Substitutions in a minibinder against a Gp138 domain protein

Target, the phage protein Gp138 N-terminal domain-containing protein from Chitiniphilus eburneus: MIGYDNRLIDAMLSGVLAALDGASNPAKVAIYPAPRPADGVPNAAPLVTVPLARPAGTVATGKLTLAPSADGLVLVEGDPAWCRICDGNDRLLLVADVAPQSAPGNAEIILNAERLYAGGAVRIVSGEIAPHG

Starting minibinder, 93 residues: SPFLNGLKRLRKLANDPEIPRDSYYSAFSSQLKYARAIFPDKEAKKLSKKERDEYIKIFEEFLKNLDKYGFTKDQTKSAKDLLEEILKYLKNN

Folding the sequences together gives this model.
């Protein structure tokens, strides 16, 4: 297993952040129910898409901390499990796991709700991206 | 159809002042991107005439009202391009 110094990890994550910010529109997090497909290609529209700010986050101490700009508008009821983190042109950069605060496990994206209800709102409480350590 | 119902919800909520415009645009954009992905695919479920007409109606309504949704210039341009492409696929089949 390769171990990376935080200065190198921060440089790599700064590249990810630059890619997220590379489109004219802000980046976003599209959230889906289980199962998480191996190829990262969803078989349905997302439950919710949460907009990110500009910049989409900050890089420090070996991690990219995402900065949501607003709550997500839930269009489809369901239990969130995974997400696509995309630039403003919906180009995929990352696939990550999603979990509620009540049972966060090792998920990169933590929500303030367990089940999402259509017409409701949801907030990303924490979004932290790190390469393996 | 869960997708059509989601689009109808999106239409219903378009001018809700309690919904931040970034939240609405992200939902709107994601629905258009999904539509763009599924309607050209020959392996996708074929639509009945009634279903196709319902989709055309709702996407045409979105296009007609696009300037009223509080989007930025870049958001409006991106959405317009997607809507026109989606409608081309739906109307040419």

The site consisted of target strands and their adjoining loops. Binder L10, L13, I19 and A27 covered a hydrophobic patch formed by target L73 and L75. Binder helix 2 ran across target P51, T49 and K28 to reach D90 and the N43–A45 loop, while helix 4 met target S24 and N25. All structures and binding effects described here were computed, and none was measured. Each variant was compared with the baseline, the best design up to that point.

1. S30→E made predicted binding much weaker. In the starting design, this helix 2 serine lay against target T49 and hydrogen-bonded to it. With glutamate, the binder could not be placed reliably, so there were no new contacts to explain the loss. The longer, charged side chain was apparently not accommodated in this sequence, and the starting design remained the baseline.

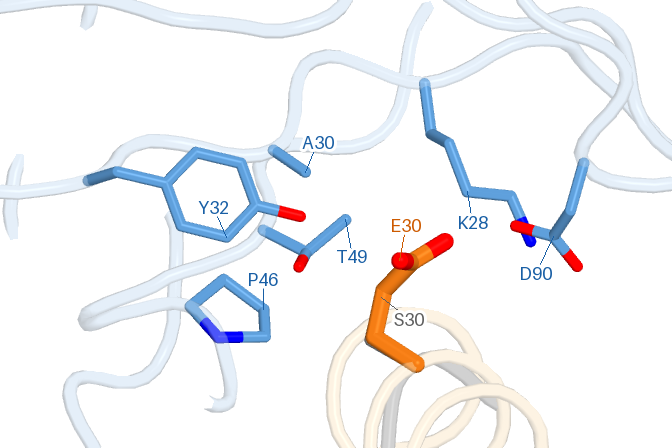
Binder S30→E laid onto the earlier design's pose, with the old side chain in gray, the new one in orange and target K28, A30, Y32, P46, T49 and D90 in blue. The close-ups each come from a single predicted structure, whose polar contacts are dashed; the discussion ignores those that don't recur across predictions.

2. With K33→V, the modelled interaction became much stronger. Both residues rested against target D90 from helix 2, and the lysine had formed no salt bridge there despite the opposite charges. Next door, binder Y34 gave up its hydrogen bond to the backbone of target N43 and gained contact with target P46. A compact side chain may have let this end of the helix settle more favorably. V33 was carried forward.

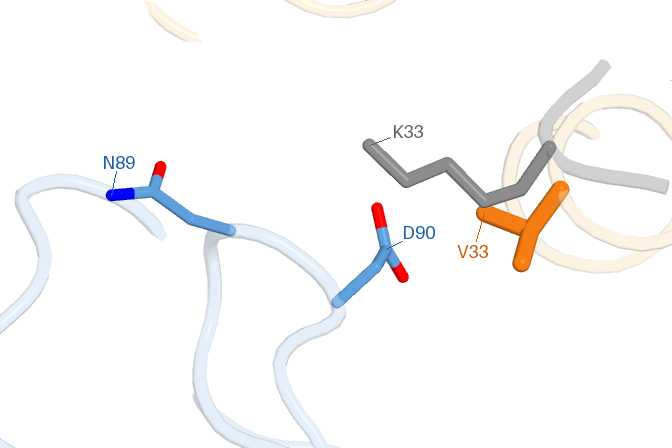
Binder K33→V beside target N89 and D90.

3. P20→V/A27→F was far less likely to bind, by the model, and was dropped. In the baseline, binder loop residue P20 touched target A70, and A27 on helix 2 sat against target L73 and L75. The variant had no dependable binding arrangement. A phenyl ring might have crowded the space occupied by alanine's methyl group, or losing proline might have loosened the loop, but the two effects could not be separated.

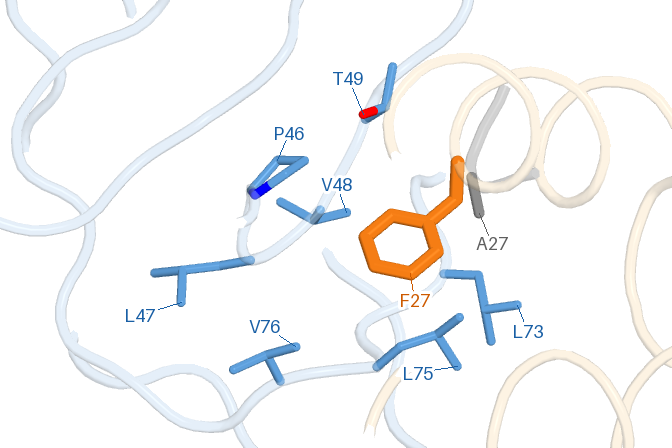
Binder A27→F among target residues including T49, L73, L75 and V76.

4. L10→I was predicted to be deleterious. Isoleucine on helix 1 still met target L75, as leucine had, but contacts were lost between binder R9 and target L75, binder P20 and target A70, and binder Y34 and target P46. Binder D74 gained a backbone hydrogen bond to target N25. Branching nearer the backbone may have shifted how the binder sat, and L10 was retained.

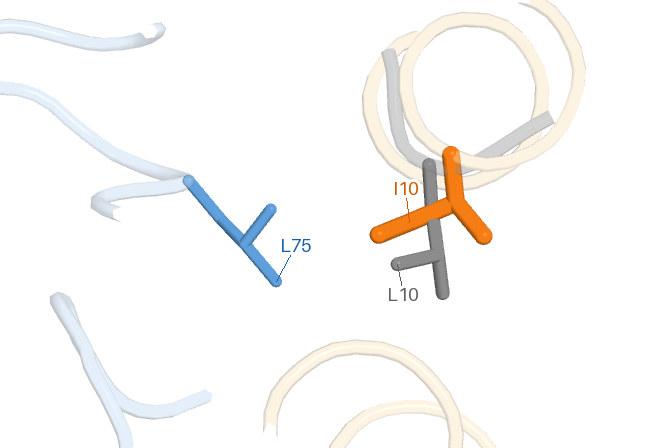
Binder L10→I next to target L75.

5. Predicted binding fell sharply with L10→F. The baseline leucine lay against target L75, whereas the phenylalanine variant yielded no trustworthy complex. The rigid ring was plausibly too bulky for this spot. Together with the isoleucine result, this suggested that hydrophobicity alone was not enough here. The baseline was unchanged.

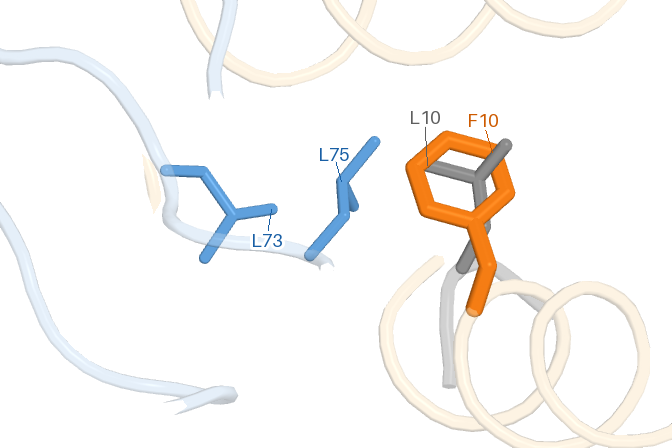
Binder L10→F with target L73 and L75.

6. R9→K was predicted to be neutral. From helix 1, arginine had hydrogen-bonded to the backbone of target L75 and leaned on target L75 and A118, while lysine only grazed those two residues. Binder Y34 traded contact with target P46 for contact with target N43, including a backbone hydrogen bond, and binder P20 left target A70. The arginine's hydrogen bond therefore seemed dispensable, though lysine was not adopted.

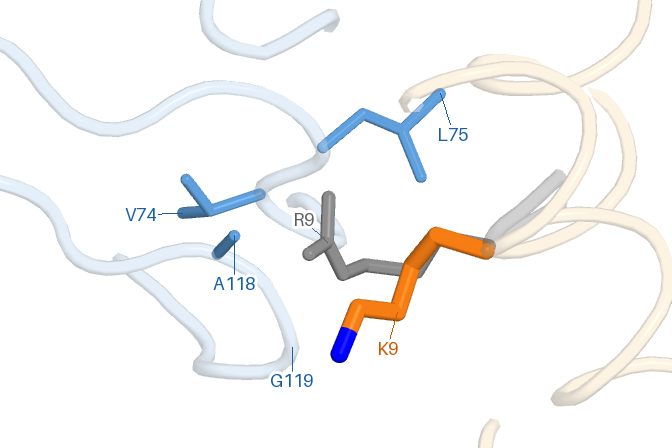
Binder R9→K near target V74, L75, A118 and G119.

7. R9→L strengthened the modelled interaction. Leucine could not supply the side-chain hydrogen bond, but it kept the contacts with target L75 and A118 that lysine had largely lost. Binder P20 again lost touch with target A70. An uncharged aliphatic residue probably suited these nonpolar partners better, covering them without the cost of drawing a charge away from water. L9 joined V33 in the baseline.

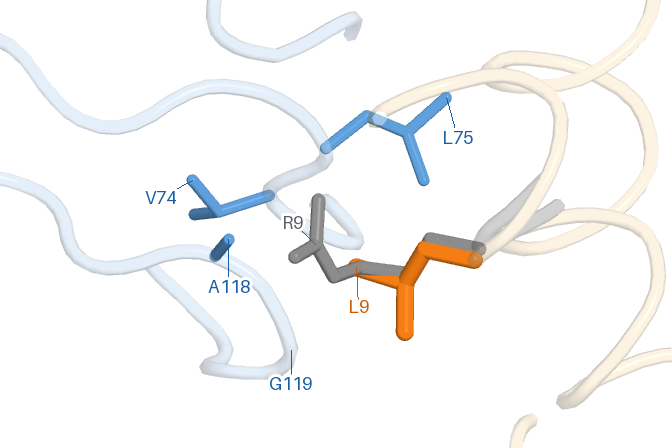
Binder R9→L near target V74, L75, A118 and G119.

8. I58→L left predicted binding about where it was. This helix 3 position made no lasting contact with the target as either isomer, consistent with a conservative change away from the interface. The substitution was not kept.

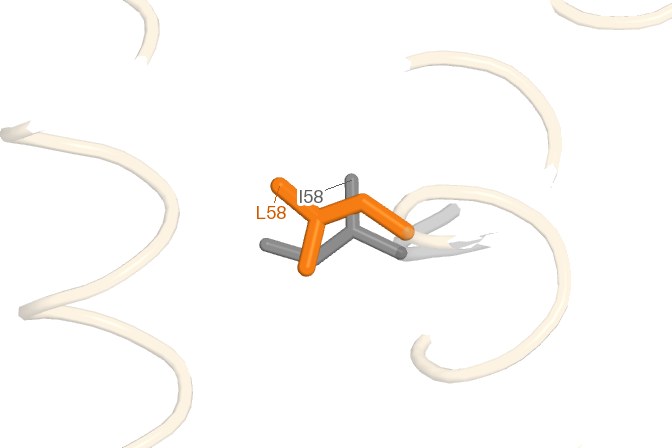
Binder I58→L, with no target residue close enough to be drawn.

9. D22→S was predicted to be tolerated, without a gain. Serine touched target P51 from the start of helix 2, just as aspartate had, and binder P20 regained contact with target A70. The negative charge appeared unnecessary for meeting a proline ring. The baseline kept D22.

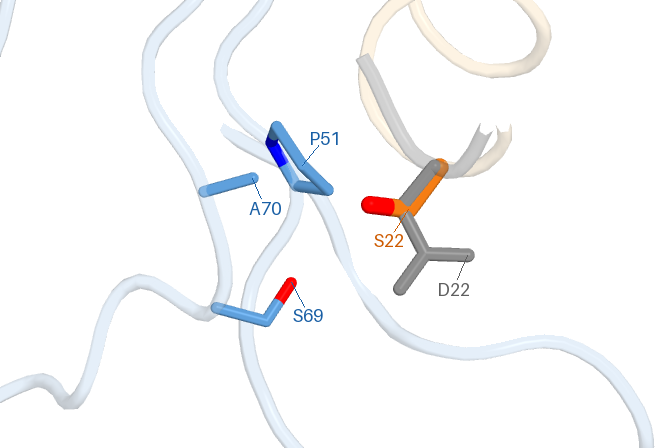
Binder D22→S with target P51, S69 and A70.

10. L10→Q/S26→P was about as likely to bind as the baseline, by the model. Glutamine preserved the helix 1 contact with target L75, perhaps through its flexible methylene groups. Proline in helix 2 stayed against target T49 and P51 but lacked the serine's hydrogen bond to the T49 backbone. Binder Y34 picked up target P42, and binder D22 lost target P51. Either both substitutions were mild or their effects offset each other, and neither was carried forward.

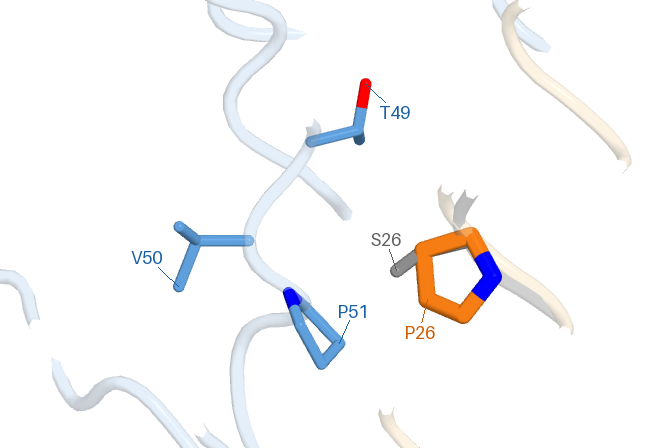
Binder S26→P alongside target T49, V50 and P51.

11. P2→S/S30→E was predicted to be advantageous. At the start of helix 1, proline had only brushed target V76, and serine made similarly faint contact with target A45 and V76. At binder position 30, glutamate replaced the hydrogen bond to target T49 with salt bridges to target K28 and R84 and a hydrogen bond to target Y32, while lying against target A30, Y32, P46 and T49. Elsewhere, binder P20 met target A70, binder Y34 reached target P42, and binder D74 hydrogen-bonded to target S24, although binder A27 lost target L73. Charge pairing offered a plausible explanation, yet S30→E alone had been very damaging in the prediction for variant 1. The difference presumably lay in S2, L9 or V33, the last being one helical turn from E30, but no variant isolated the cause. Both substitutions entered the baseline together.

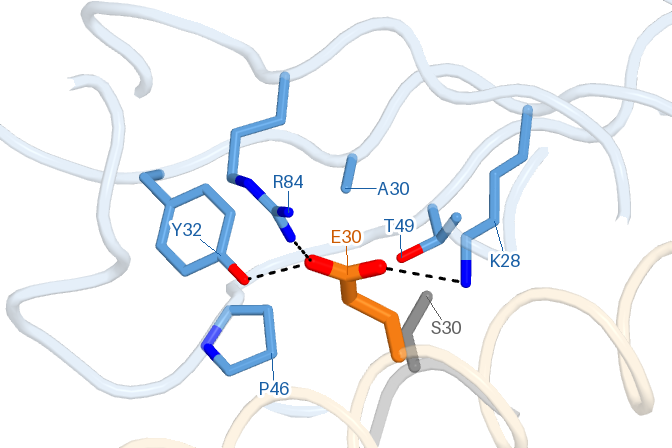
Binder S30→E among target K28, A30, Y32, P46, T49 and R84.

12. The modelled interaction was essentially unchanged by P40→G/I58→L. Neither the binder's loop position 40 nor its helix 3 position 58 engaged the target consistently, before or after. Any flexibility added by glycine seemed to matter little, and the pair was set aside.

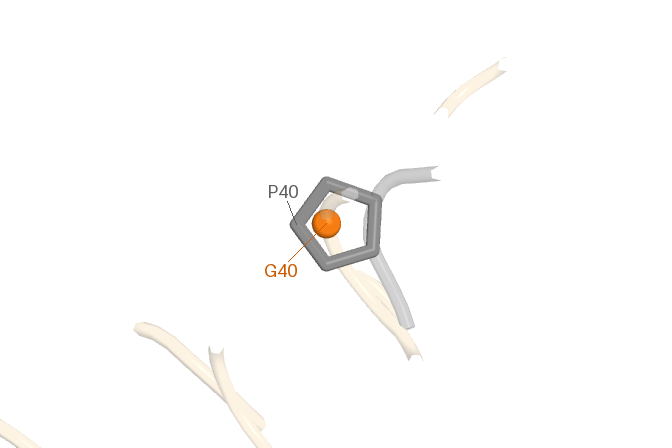
Binder P40→G, with no target residue near enough to show.

13. V33→L was predicted to be strongly damaging. Leucine still touched target D90, but binder E30 lost its salt bridge to target R84 and its close packing with target Y32. The longer side chain may have interfered with the glutamate one turn away. Both lysine and leucine had now fared far worse than valine, which pointed to a need for compactness at this position. V33 stayed.

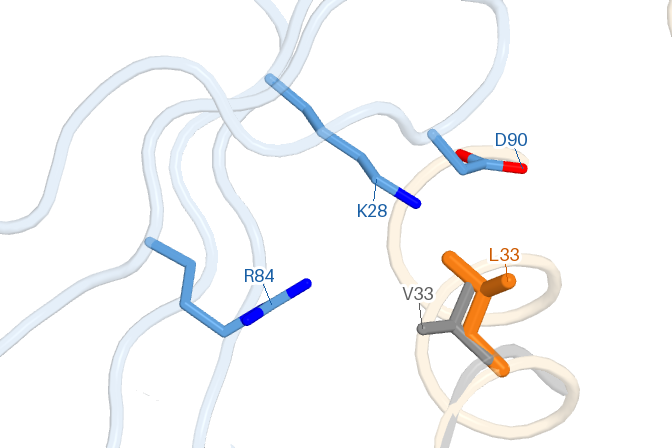
Binder V33→L with target K28, R84 and D90.

14. L10→I, applied to the current baseline, was predicted to be neutral. Isoleucine maintained the contact with target L75, and the other contacts held. The same substitution had weakened predicted binding in variant 4, so the changes adopted since then may have made the interface more forgiving of this shape. L10 was kept.

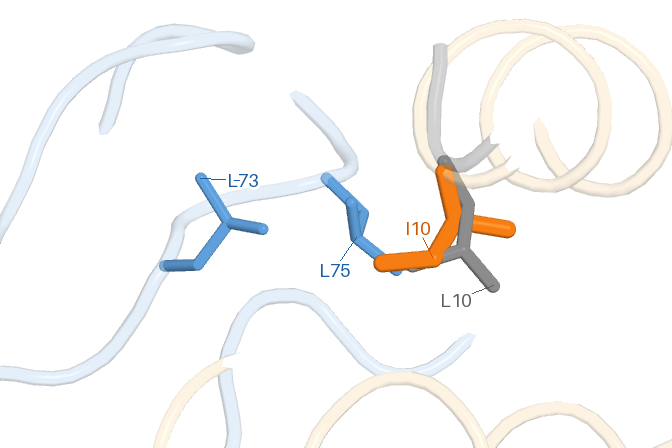
Binder L10→I beside target L73 and L75.

15. With Y34→I, predicted binding was far weaker. The helix 2 tyrosine had spanned target P42, A44, A45 and P46, whereas isoleucine reached only the last two. Binder E30 again lost its salt bridge to target R84 and its packing with target Y32, and binder P20 left target A70, though binder A27 recovered target L73. The broad ring probably both covered the target loop and helped hold E30 in position. The substitution was rejected.

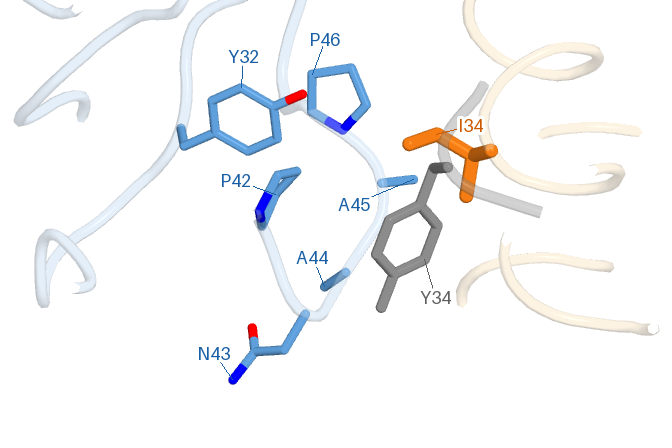
Binder Y34→I with target Y32 and the loop from P42 to P46.

16. D41→G made no appreciable difference to predicted binding. This binder loop residue had no persistent target contact as aspartate or as glycine, so removing its charge cost no evident interaction. The baseline stood.

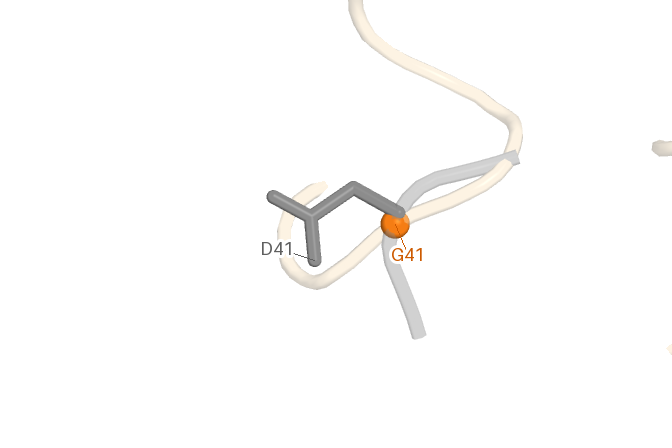
Binder D41→G, with no target residue within drawing range.

The best design was variant 11, which carried P2→S/R9→L/S30→E/K33→V and was far more likely to bind than the starting design, by the model. Its interface was predicted with confidence.

Final sequence: SSFLNGLKLLRKLANDPEIPRDSYYSAFSEQLVYARAIFPDKEAKKLSKKERDEYIKIFEEFLKNLDKYGFTKDQTKSAKDLLEEILKYLKNN

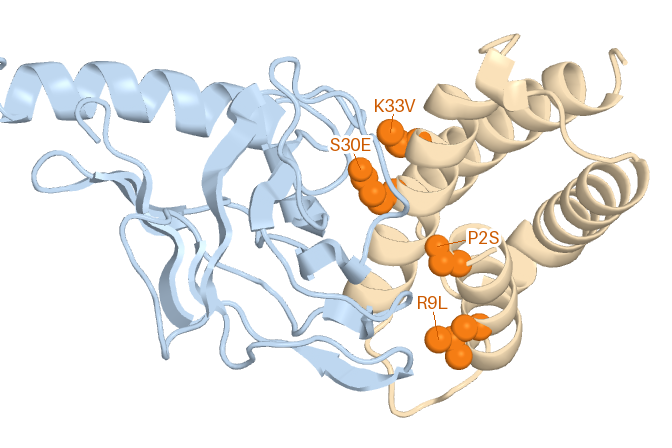
The final complex, with the target in pale blue, the binder in pale orange and the side chains that differ from the start as orange spheres.

Overall, the predictions favored nonpolar cover for target L73, L75 and A118, supplied by binder L9, L10, L13, I19 and A27. Leucine was preferred to a basic residue at position 9, and nothing tried at position 10 surpassed it. Hydrogen bonds from binder helix 4 to target S24 and N25 completed the modelled interface, although their importance was not tested.

Along binder helix 2, the predictions favored a compact valine at 33 beside target D90, a broad aromatic residue at 34 over the target P42–P46 loop, and glutamate at 30 paired with target K28 and R84. That glutamate was favored only in the company of S2, L9 and V33. The predictions argued against longer side chains at 33, isoleucine at 34, phenylalanine at 10 and the P20→V/A27→F pair, and they were indifferent to the changes tried at binder positions 22, 40, 41 and 58.